# Reading a CutA Binder One Mutation at a Time

## How the starting design sits

The target is CutA, the divalent-cation tolerance protein, here from an Acidobacteriota bacterium.

Target sequence: MKSEAIVVLTTAPNIKEGETLAQKIIKSKLAACVQVLPPMKSFYWWENDVQIDSEHLLLIKTLSVKFSELKEFIQANHSYDVPEIIALKASDVAENYLVWMKNYLSE

The binder is an 82-residue miniprotein that meets it with two helices.

Starting binder sequence: GKLMRIIILTIAIAEVKEILAPIKARIEVLFNELVKQDPSTEEGARKDAELRAEMRPEYRKAFTAKTELVILKRQLRRVERQ

The two are predicted to dock like this:
């Protein structure tokens, strides 16, 4: 089965943790690119009320074959007890970019 | 009473954190070895695979412990609100 390109979404509570996570993900070849976005407001339901936090979104560009290991890495290394981890399938990827991703990830 | 329940839950949380700490330390050691491997070589690829296989059960143990922390922390917050 061919591995498809995906974008995995997760968050970090501050820039230092976001950058540390991104570096580890890249160095361990779990993703080809990680972007850490500027602070955003997150609104979610927790303990019978709406919570508001400031967080950084991480956009993790990788292949579907890496998702299971990436998920386990994030769960183990994230400061949150229950981190957000959502994979989005890329419908199309520019050919040279996909080749670059596959070469780094040894796929 | 309320105070005794808080003490019991606080101790339980500390005990799970004590279980989690060596798991995290083991993961860090394995991760540091993993990033040294050159997977473009046959030996590096073999060692890389071995390290990832060794890390996988540690990740699962960490997930189990973190799940227990979620449950205990929720219980503690509920008692504190009473």
């Amino acid at each position: 089965m061919k591995s498809e390109a995906i974008v995995v979404l997760t968050t970090a509570p501050n820039i230092k943790e976001g950058e540390t996570l991104a570096q580890k993900i890249i160095k361990s070849k779990l993703a080809a690119c990680v972007q850490v976005l500027p602070p955003m407001k997150s609104f979610y339901w927790w303990e019978n009320d709406v919570q508001i936090d400031s967080e950084h979104l991480l956009l993790i560009k990788t292949l579907s074959v890496k998702f299971s290991e990436l998920k386990e890495f994030i769960q183990a290394n994230h400061s949150y007890d229950v981190p957000e981890i959502i994979a989005l399938k890329a419908s199309d990827v520019a050919e040279n970019y996909l080749v670059w991703m596959k070469n780094y990830l040894s796929e | 009473g309320k105070l005794m329940r808080i003490i019991i839950l606080t101790i339980a949380i500390a005990e799970v954190k004590e279980i989690l700490a060596p798991i995290k330390a083991r993961i860090e050691v394995l991760f540091n070895e993993l990033v040294k491997q050159d997977p473009s070589t046959e030996e590096g690829a073999r060692k890389d695979a071995e390290l990832r296989a060794e890390m996988r059960p540690e990740y699962r143990k960490a997930f189990t412990a973190k799940t227990e922390l979620v449950i205990l922390k929720r219980q503690l917050r509920r008692v504190e609100r009473q």

The structures are computer models, and each verdict on binding comes from a predicted interface score, not from an experiment.

The site on CutA combines a lysine-bearing stretch (Lys24, Lys27, Lys29) with an acidic helix (Glu69, Glu72) and a loop around Asp81. On the binder's first helix, Phe31 lies against the target's Lys24, Ser28 and Phe73, while Val35 covers Lys27. On the second, Arg52 and Arg60 form salt bridges with Glu69 and Glu72, Tyr59 nestles against Glu72, Phe73 and Ala76, and Lys66 hydrogen-bonds to the backbone of the loop. Each step below makes one or more mutations to the incumbent, the best design so far.

## The second helix, over Ala76 and the loop

Does valine in place of Ala62 damage predicted binding to CutA? It doesn't; predicted binding improves, and the mutation is carried forward. Ala62 touches the target's Ala76, and Val62 touches the same residue. Valine's larger apolar side chain probably fills that contact better, even though the binder's Val70 loses its touch on Val82.

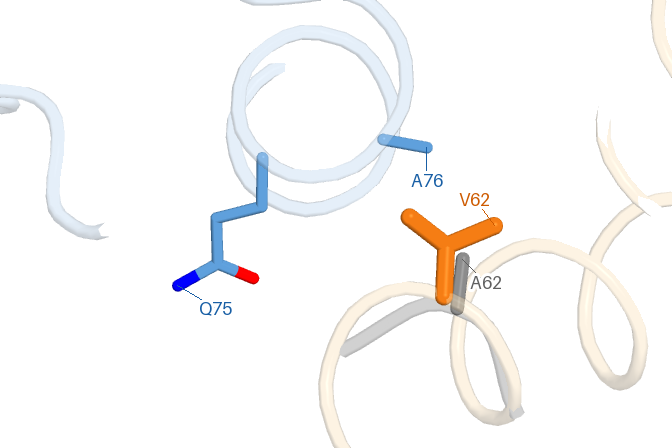
Valine in place of Ala62, near the target's Gln75 and Ala76, with the old side chain in gray, the new one in orange and the target's residues in blue. Each close-up shows one of several predicted models, with close polar atoms joined by dashes; only those that persist from model to model count as bonds in the text.

Does threonine in place of Lys66 raise, lower or preserve predicted binding? It lowers it, so Lys66 stays. This lysine hydrogen-bonds to the backbone of the target's Gln75, His78 and Tyr80 and lies along Asp81. Thr66 has no reliably modelled position. Threonine is shorter and uncharged, so it likely can't replace that reach or charge.

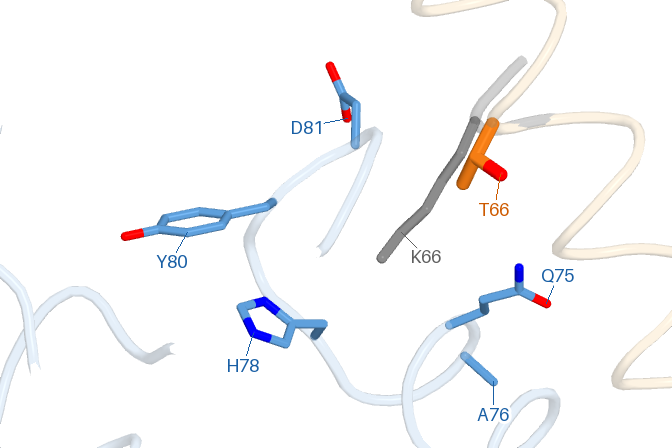
Threonine in place of Lys66, with the target's Gln75, His78, Tyr80 and Asp81.

## The first helix at Phe31, and the acidic helix of CutA

Glutamate in place of Phe31: does it help, hurt or do nothing? It hurts, by prediction, and the incumbent stands. Phe31 rests on the target's Lys24, Ser28 and Phe73. Glu31 keeps only Phe73 and adds a hydrogen bond to Asn77. One polar contact apparently doesn't repay the loss of a broad aromatic surface.

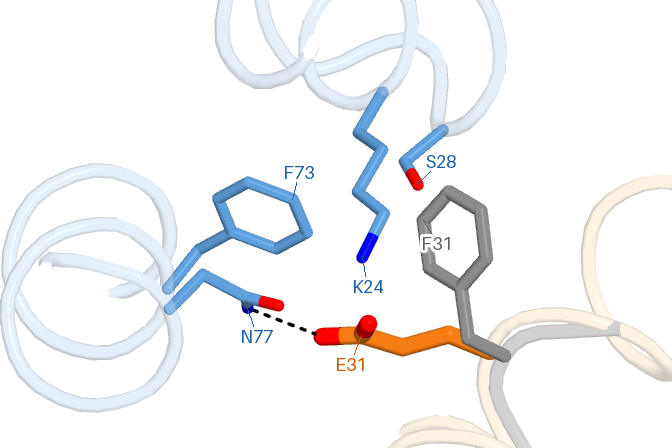
Glutamate in place of Phe31, with the target's Lys24, Ser28, Phe73 and Asn77.

Next come two mutations together, glutamate in place of Arg52 and lysine in place of Arg60. Does the variant lose or gain affinity against the incumbent? It is predicted to lose a great deal, and it is dropped. Arg52 hydrogen-bonds to the backbone of the target's Ser28 and lies against Glu69; Arg60 pairs with Glu72. Neither replacement has a dependable position in the model. Glu52 would bring negative charge towards Glu69, a likely problem, but the two mutations can't be told apart here.

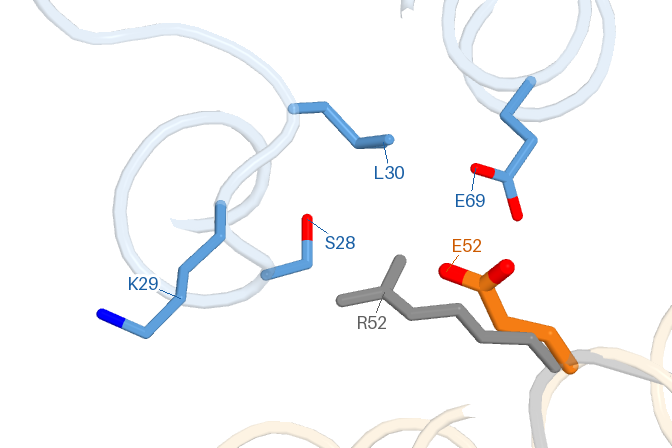
Glutamate in place of Arg52, laid onto the earlier design's pose, with the target's Ser28, Leu30 and Glu69.

Would glutamate in place of Arg56 make the binder better? Probably not; it looks worse, and Arg56 remains. The arginine only grazes the target's Glu69 and Glu72, but Glu56 sits close to Glu72 with the same negative charge. Repulsion is the likely cost.

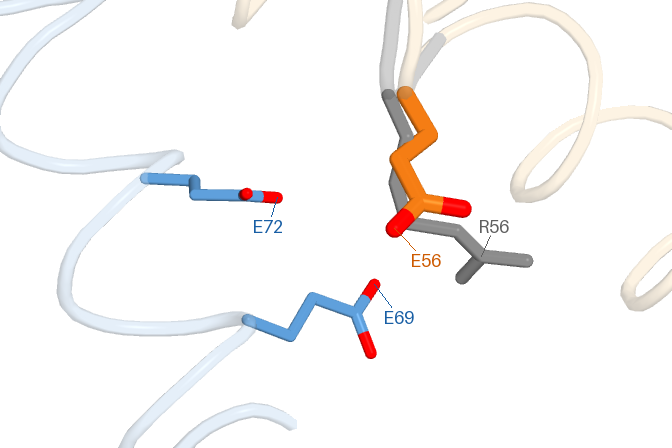
Glutamate in place of Arg56, with the target's Glu69 and Glu72.

## The second helix, facing Asp81

Does lysine in place of Leu69 harm predicted binding? No; it improves, and Lys69 joins the incumbent. Leu69 has only a glancing contact with the target's Asp81, whereas Lys69 forms a salt bridge with it. Opposite charges meeting is the natural inference.

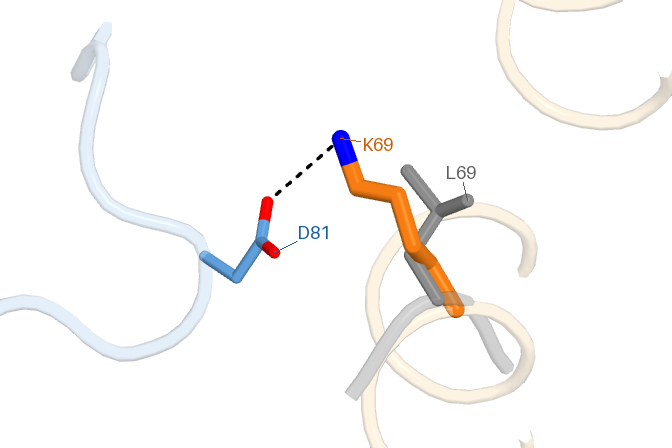
Lysine in place of Leu69, with the target's Asp81.

What does a pair of mutations, alanine in place of Arg60 and arginine in place of Lys66, do to predicted binding: raise, lower or preserve it? It lowers it, and neither is kept. Arg66 holds the backbone hydrogen bonds of Lys66, adds one at the target's Ser79 and forms a salt bridge with Asp81. Ala60, however, gives up the salt bridge to Glu72 and has no lasting contact. That loss may outweigh the gains, though the pair was not separated.

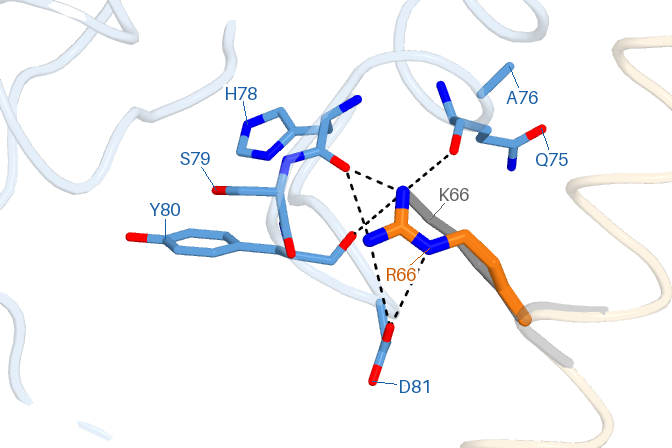
Arginine in place of Lys66, with the target's Gln75, His78, Ser79, Tyr80 and Asp81.

## The first helix, from Lys27 to Pro22

Isoleucine in place of Val35: helpful, harmful or neutral? Neutral, by prediction, so the incumbent is unchanged. Both side chains cover the target's Lys27. They are similar in shape and equally apolar, which fits the even result.

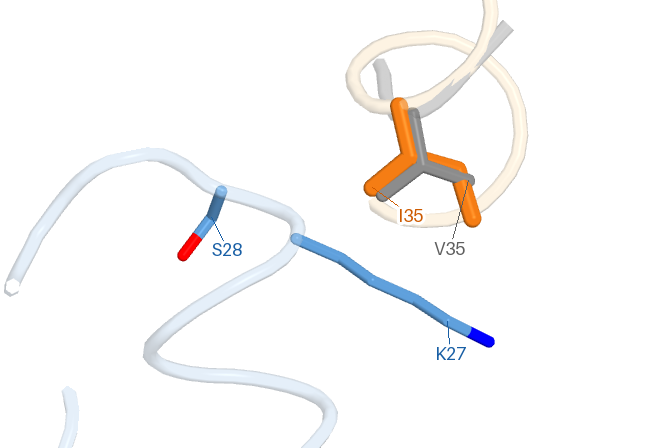
Isoleucine in place of Val35, with the target's Lys27 and Ser28.

Pro22 also lies on the first helix but has no steady contact with CutA. Does glycine in its place gain or lose affinity? The model predicts a loss, and Pro22 stays. Gly22 makes no steady contact either, and elsewhere the binder's Arg81 even gains a salt bridge with the target's Glu47. The contacts don't explain this result.

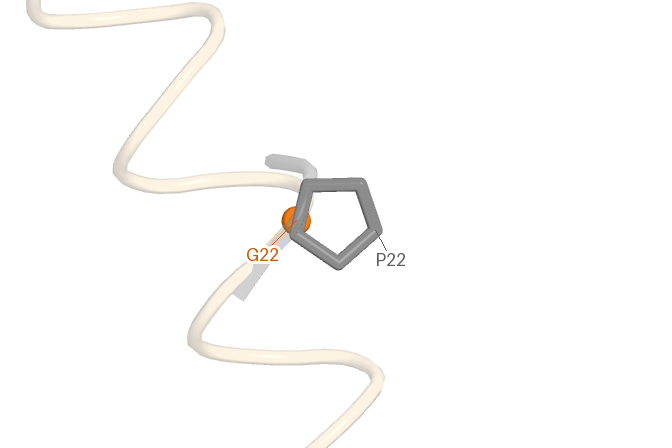
Glycine in place of Pro22, where no target residue is close enough to be drawn.

## Both helices together

Would three mutations, aspartate in place of Phe31, lysine in place of Arg56 and glutamine in place of Val62, make a better binder? Probably not; the variant looks far worse and is set aside. Before the change, Phe31 covers Lys24, Ser28 and Phe73 on the target, Arg56 skims Glu72, and Val62 touches Ala76. Afterwards none of the three new side chains is placed with confidence. Swapping apolar groups for a charged and a polar one plausibly contributes, but no single mutation can be blamed.

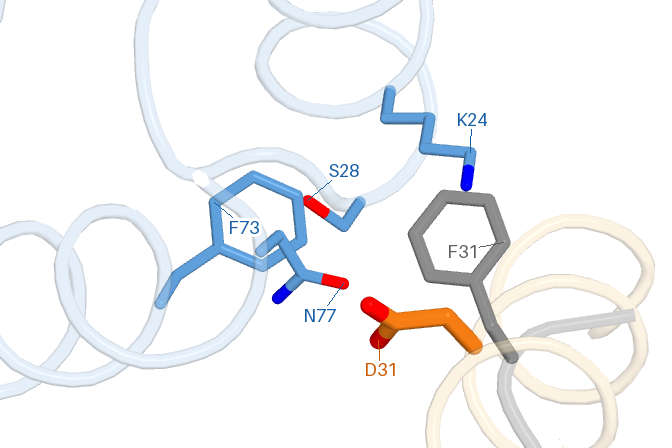
Aspartate in place of Phe31, laid onto the earlier design's pose, with the target's Lys24, Ser28, Phe73 and Asn77.

Another trio puts glutamate in place of Lys17, isoleucine in place of Val35 and leucine in place of Phe63. Does it damage predicted binding? It doesn't; binding is predicted to improve, and all three go forward. Residue 17 has no steady contact before or after. Ile35 still covers the target's Lys27, and Leu63 still lies on Gln75, as Phe63 did. Arg60 now also rests against Glu72. Isoleucine alone was neutral in an earlier incumbent, but the contacts don't show which mutation, or combination, brings the gain.

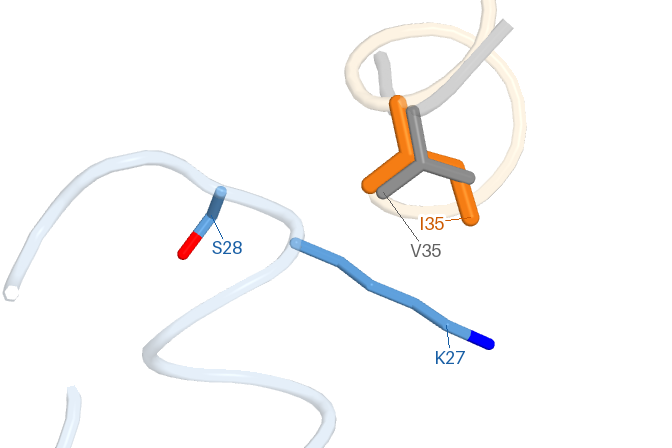
Isoleucine in place of Val35, with the target's Lys27 and Ser28.

Now glycine in place of Pro22 is paired with leucine in place of Met55. Is predicted binding raised, lowered or preserved? Raised, and both mutations are kept. Neither position has steady contact with CutA before or after. Elsewhere, Ile35 picks up the target's Ser28 while Lys73 loses its salt bridge with Asp81. Glycine alone scored worse in an earlier incumbent, so its effect may depend on its surroundings; the contacts don't settle why the pair does well.

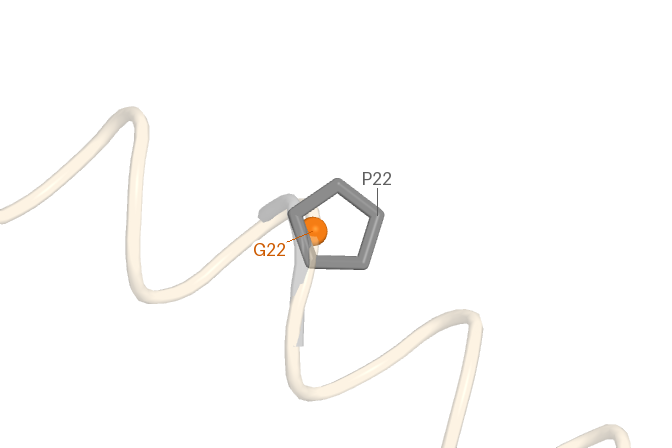
Glycine in place of Pro22, where no target residue is close enough to be drawn.

## Tyr59, and Phe31 in a new setting

Asparagine in place of Tyr59 with glutamate in place of Val70: help, harm or neither? Harm, and a large one by prediction, so the incumbent holds. Tyr59 lies across Glu72, Phe73 and Ala76 of the target, and Val70 sits against Asp81. Neither new side chain has a trustworthy position. Losing the aromatic ring and bringing a negative charge towards Asp81 are both plausible causes, but they arrive together.

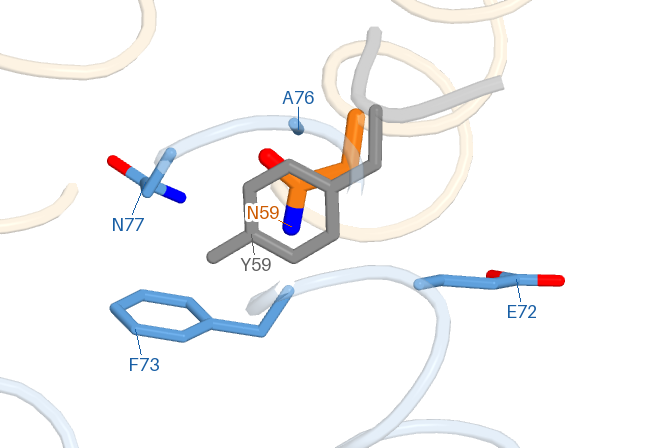
Asparagine in place of Tyr59, with the target's Glu72, Phe73 and Ala76.

Does glutamate in place of Phe31, tested now in the newer incumbent, gain or lose affinity? It is predicted to lose a lot, and Phe31 stays. Once more the contacts with the target's Lys24 and Ser28 go, Phe73 remains and Asn77 offers a hydrogen bond. This time Ile35 also loses Ser28, and Arg56 loses its hydrogen bond to Ser68 and its contact with Glu69. The aromatic side chain probably helps its neighbors sit well.

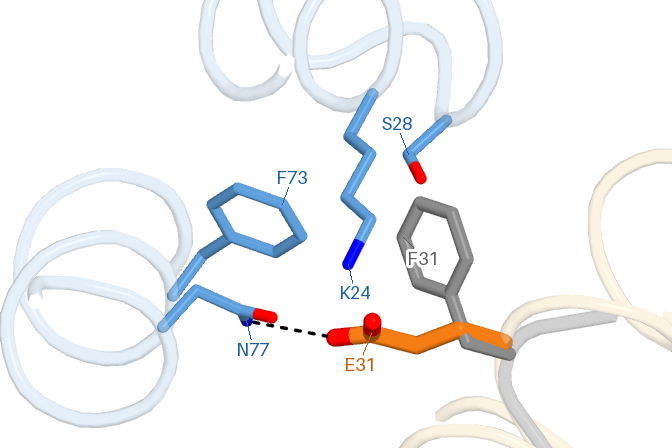
Glutamate in place of Phe31 in the newer incumbent, with the target's Lys24, Ser28, Phe73 and Asn77.

## The second helix, from Arg56 to Lys69

Would tyrosine in place of Leu34, serine in place of Lys66 and leucine in place of Lys69 improve the binder? Probably not; together they look far worse, and none is kept. Leu34 merely brushes the target's Ser28, but Lys66 holds the loop backbone and Lys69 pairs with Asp81. None of the replacements is confidently placed. Removing two positive charges near Asp81 is a likely part of the cost, though the shares can't be divided.

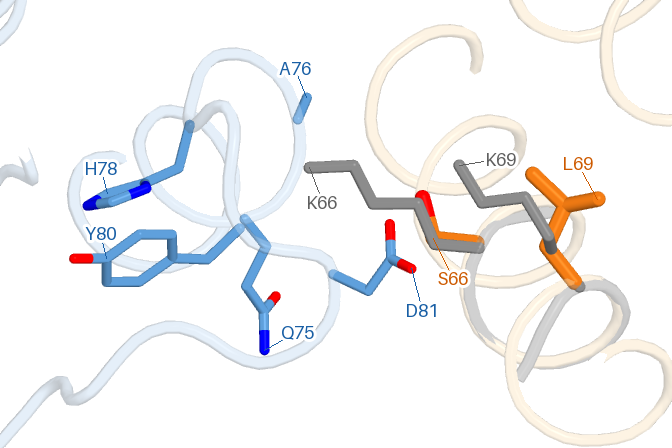
Serine in place of Lys66 and leucine in place of Lys69, laid onto the earlier design's pose, with the target's Gln75, His78, Tyr80 and Asp81.

Do glutamine in place of Arg56, glutamate in place of Leu63 and alanine in place of Lys66 damage predicted binding as a set? They do, severely, and the incumbent stays. Here Arg56 hydrogen-bonds to the target's Ser68, lies on Glu69 and pairs with Glu72; Leu63 covers Gln75; Lys66 grips the loop. All three replacements lack a reliable position. Two positive charges disappear beside an acidic surface, a probable but unseparated cause.

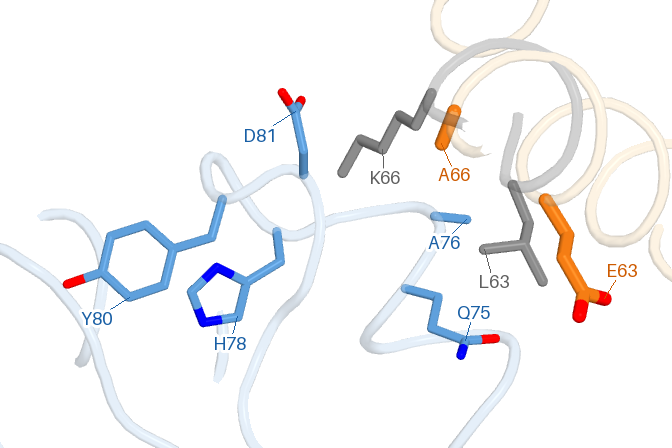
Alanine in place of Lys66 and glutamate in place of Leu63, with the target's Gln75, His78, Tyr80 and Asp81.

## The first helix at Ile35

Does alanine in place of Ile35 raise, lower or preserve predicted binding? It lowers it, so Ile35 is retained. Isoleucine covers the target's Lys27 and Ser28; Ala35 scarcely reaches Lys27. The smaller side chain likely leaves too little apolar surface there.

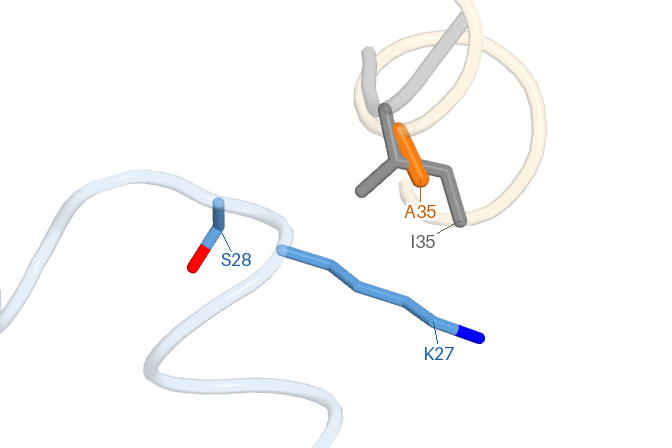
Alanine in place of Ile35, with the target's Lys27 and Ser28.

## The assembled design

The best design overall is the incumbent that gained Gly22 and Leu55. It also carries Glu17, Ile35, Val62, Leu63 and Lys69, and is predicted to bind far better than the starting design.

Final binder sequence: GKLMRIIILTIAIAEVEEILAGIKARIEVLFNELIKQDPSTEEGARKDAELRAELRPEYRKVLTAKTEKVILKRQLRRVERQ

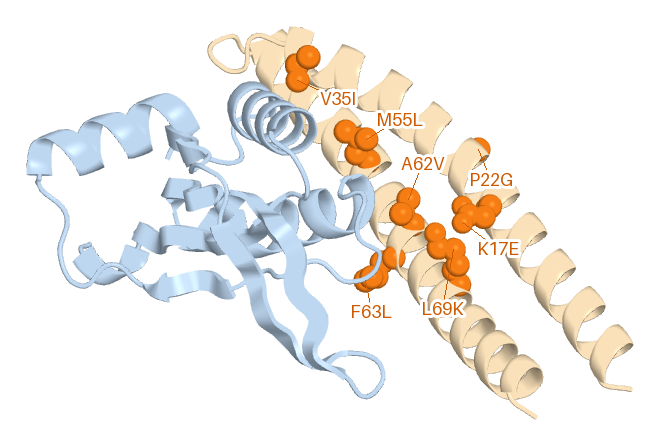
The whole final complex, with CutA in pale blue, the binder in pale orange and the side chains that differ from the start as orange spheres.

## What CutA wants from a binder

On the first helix, the predictions favor an aromatic residue at 31, against the target's Lys24, Ser28 and Phe73; glutamate there does worse both times it is tried alone. Position 35 favors a branched apolar side chain over Lys27: valine and isoleucine score alike, and alanine falls short.

On the second helix, the acidic face of CutA calls for positive charge. Arg56 is clearly preferred to glutamate. Arg52 and Arg60 look valuable beside Glu69 and Glu72, but their replacements were only tested in company. Near the loop, Lys66 beats threonine and Lys69 beats leucine; arginine at 66 makes good contacts but was never tested alone. Between these charges, valine at 62 is favored over alanine, and an apolar residue at 63 and tyrosine at 59 seem to suit the surface, with the evidence for those two coming from combined mutations.

What to avoid, on these predictions, is negative charge facing Glu69, Glu72 or Asp81, and short or polar stand-ins for side chains that cover the target. Positions away from the interface deserve care too: glycine at 22 scores worse alone and better alongside Leu55 in a later design, and the contacts give no reason.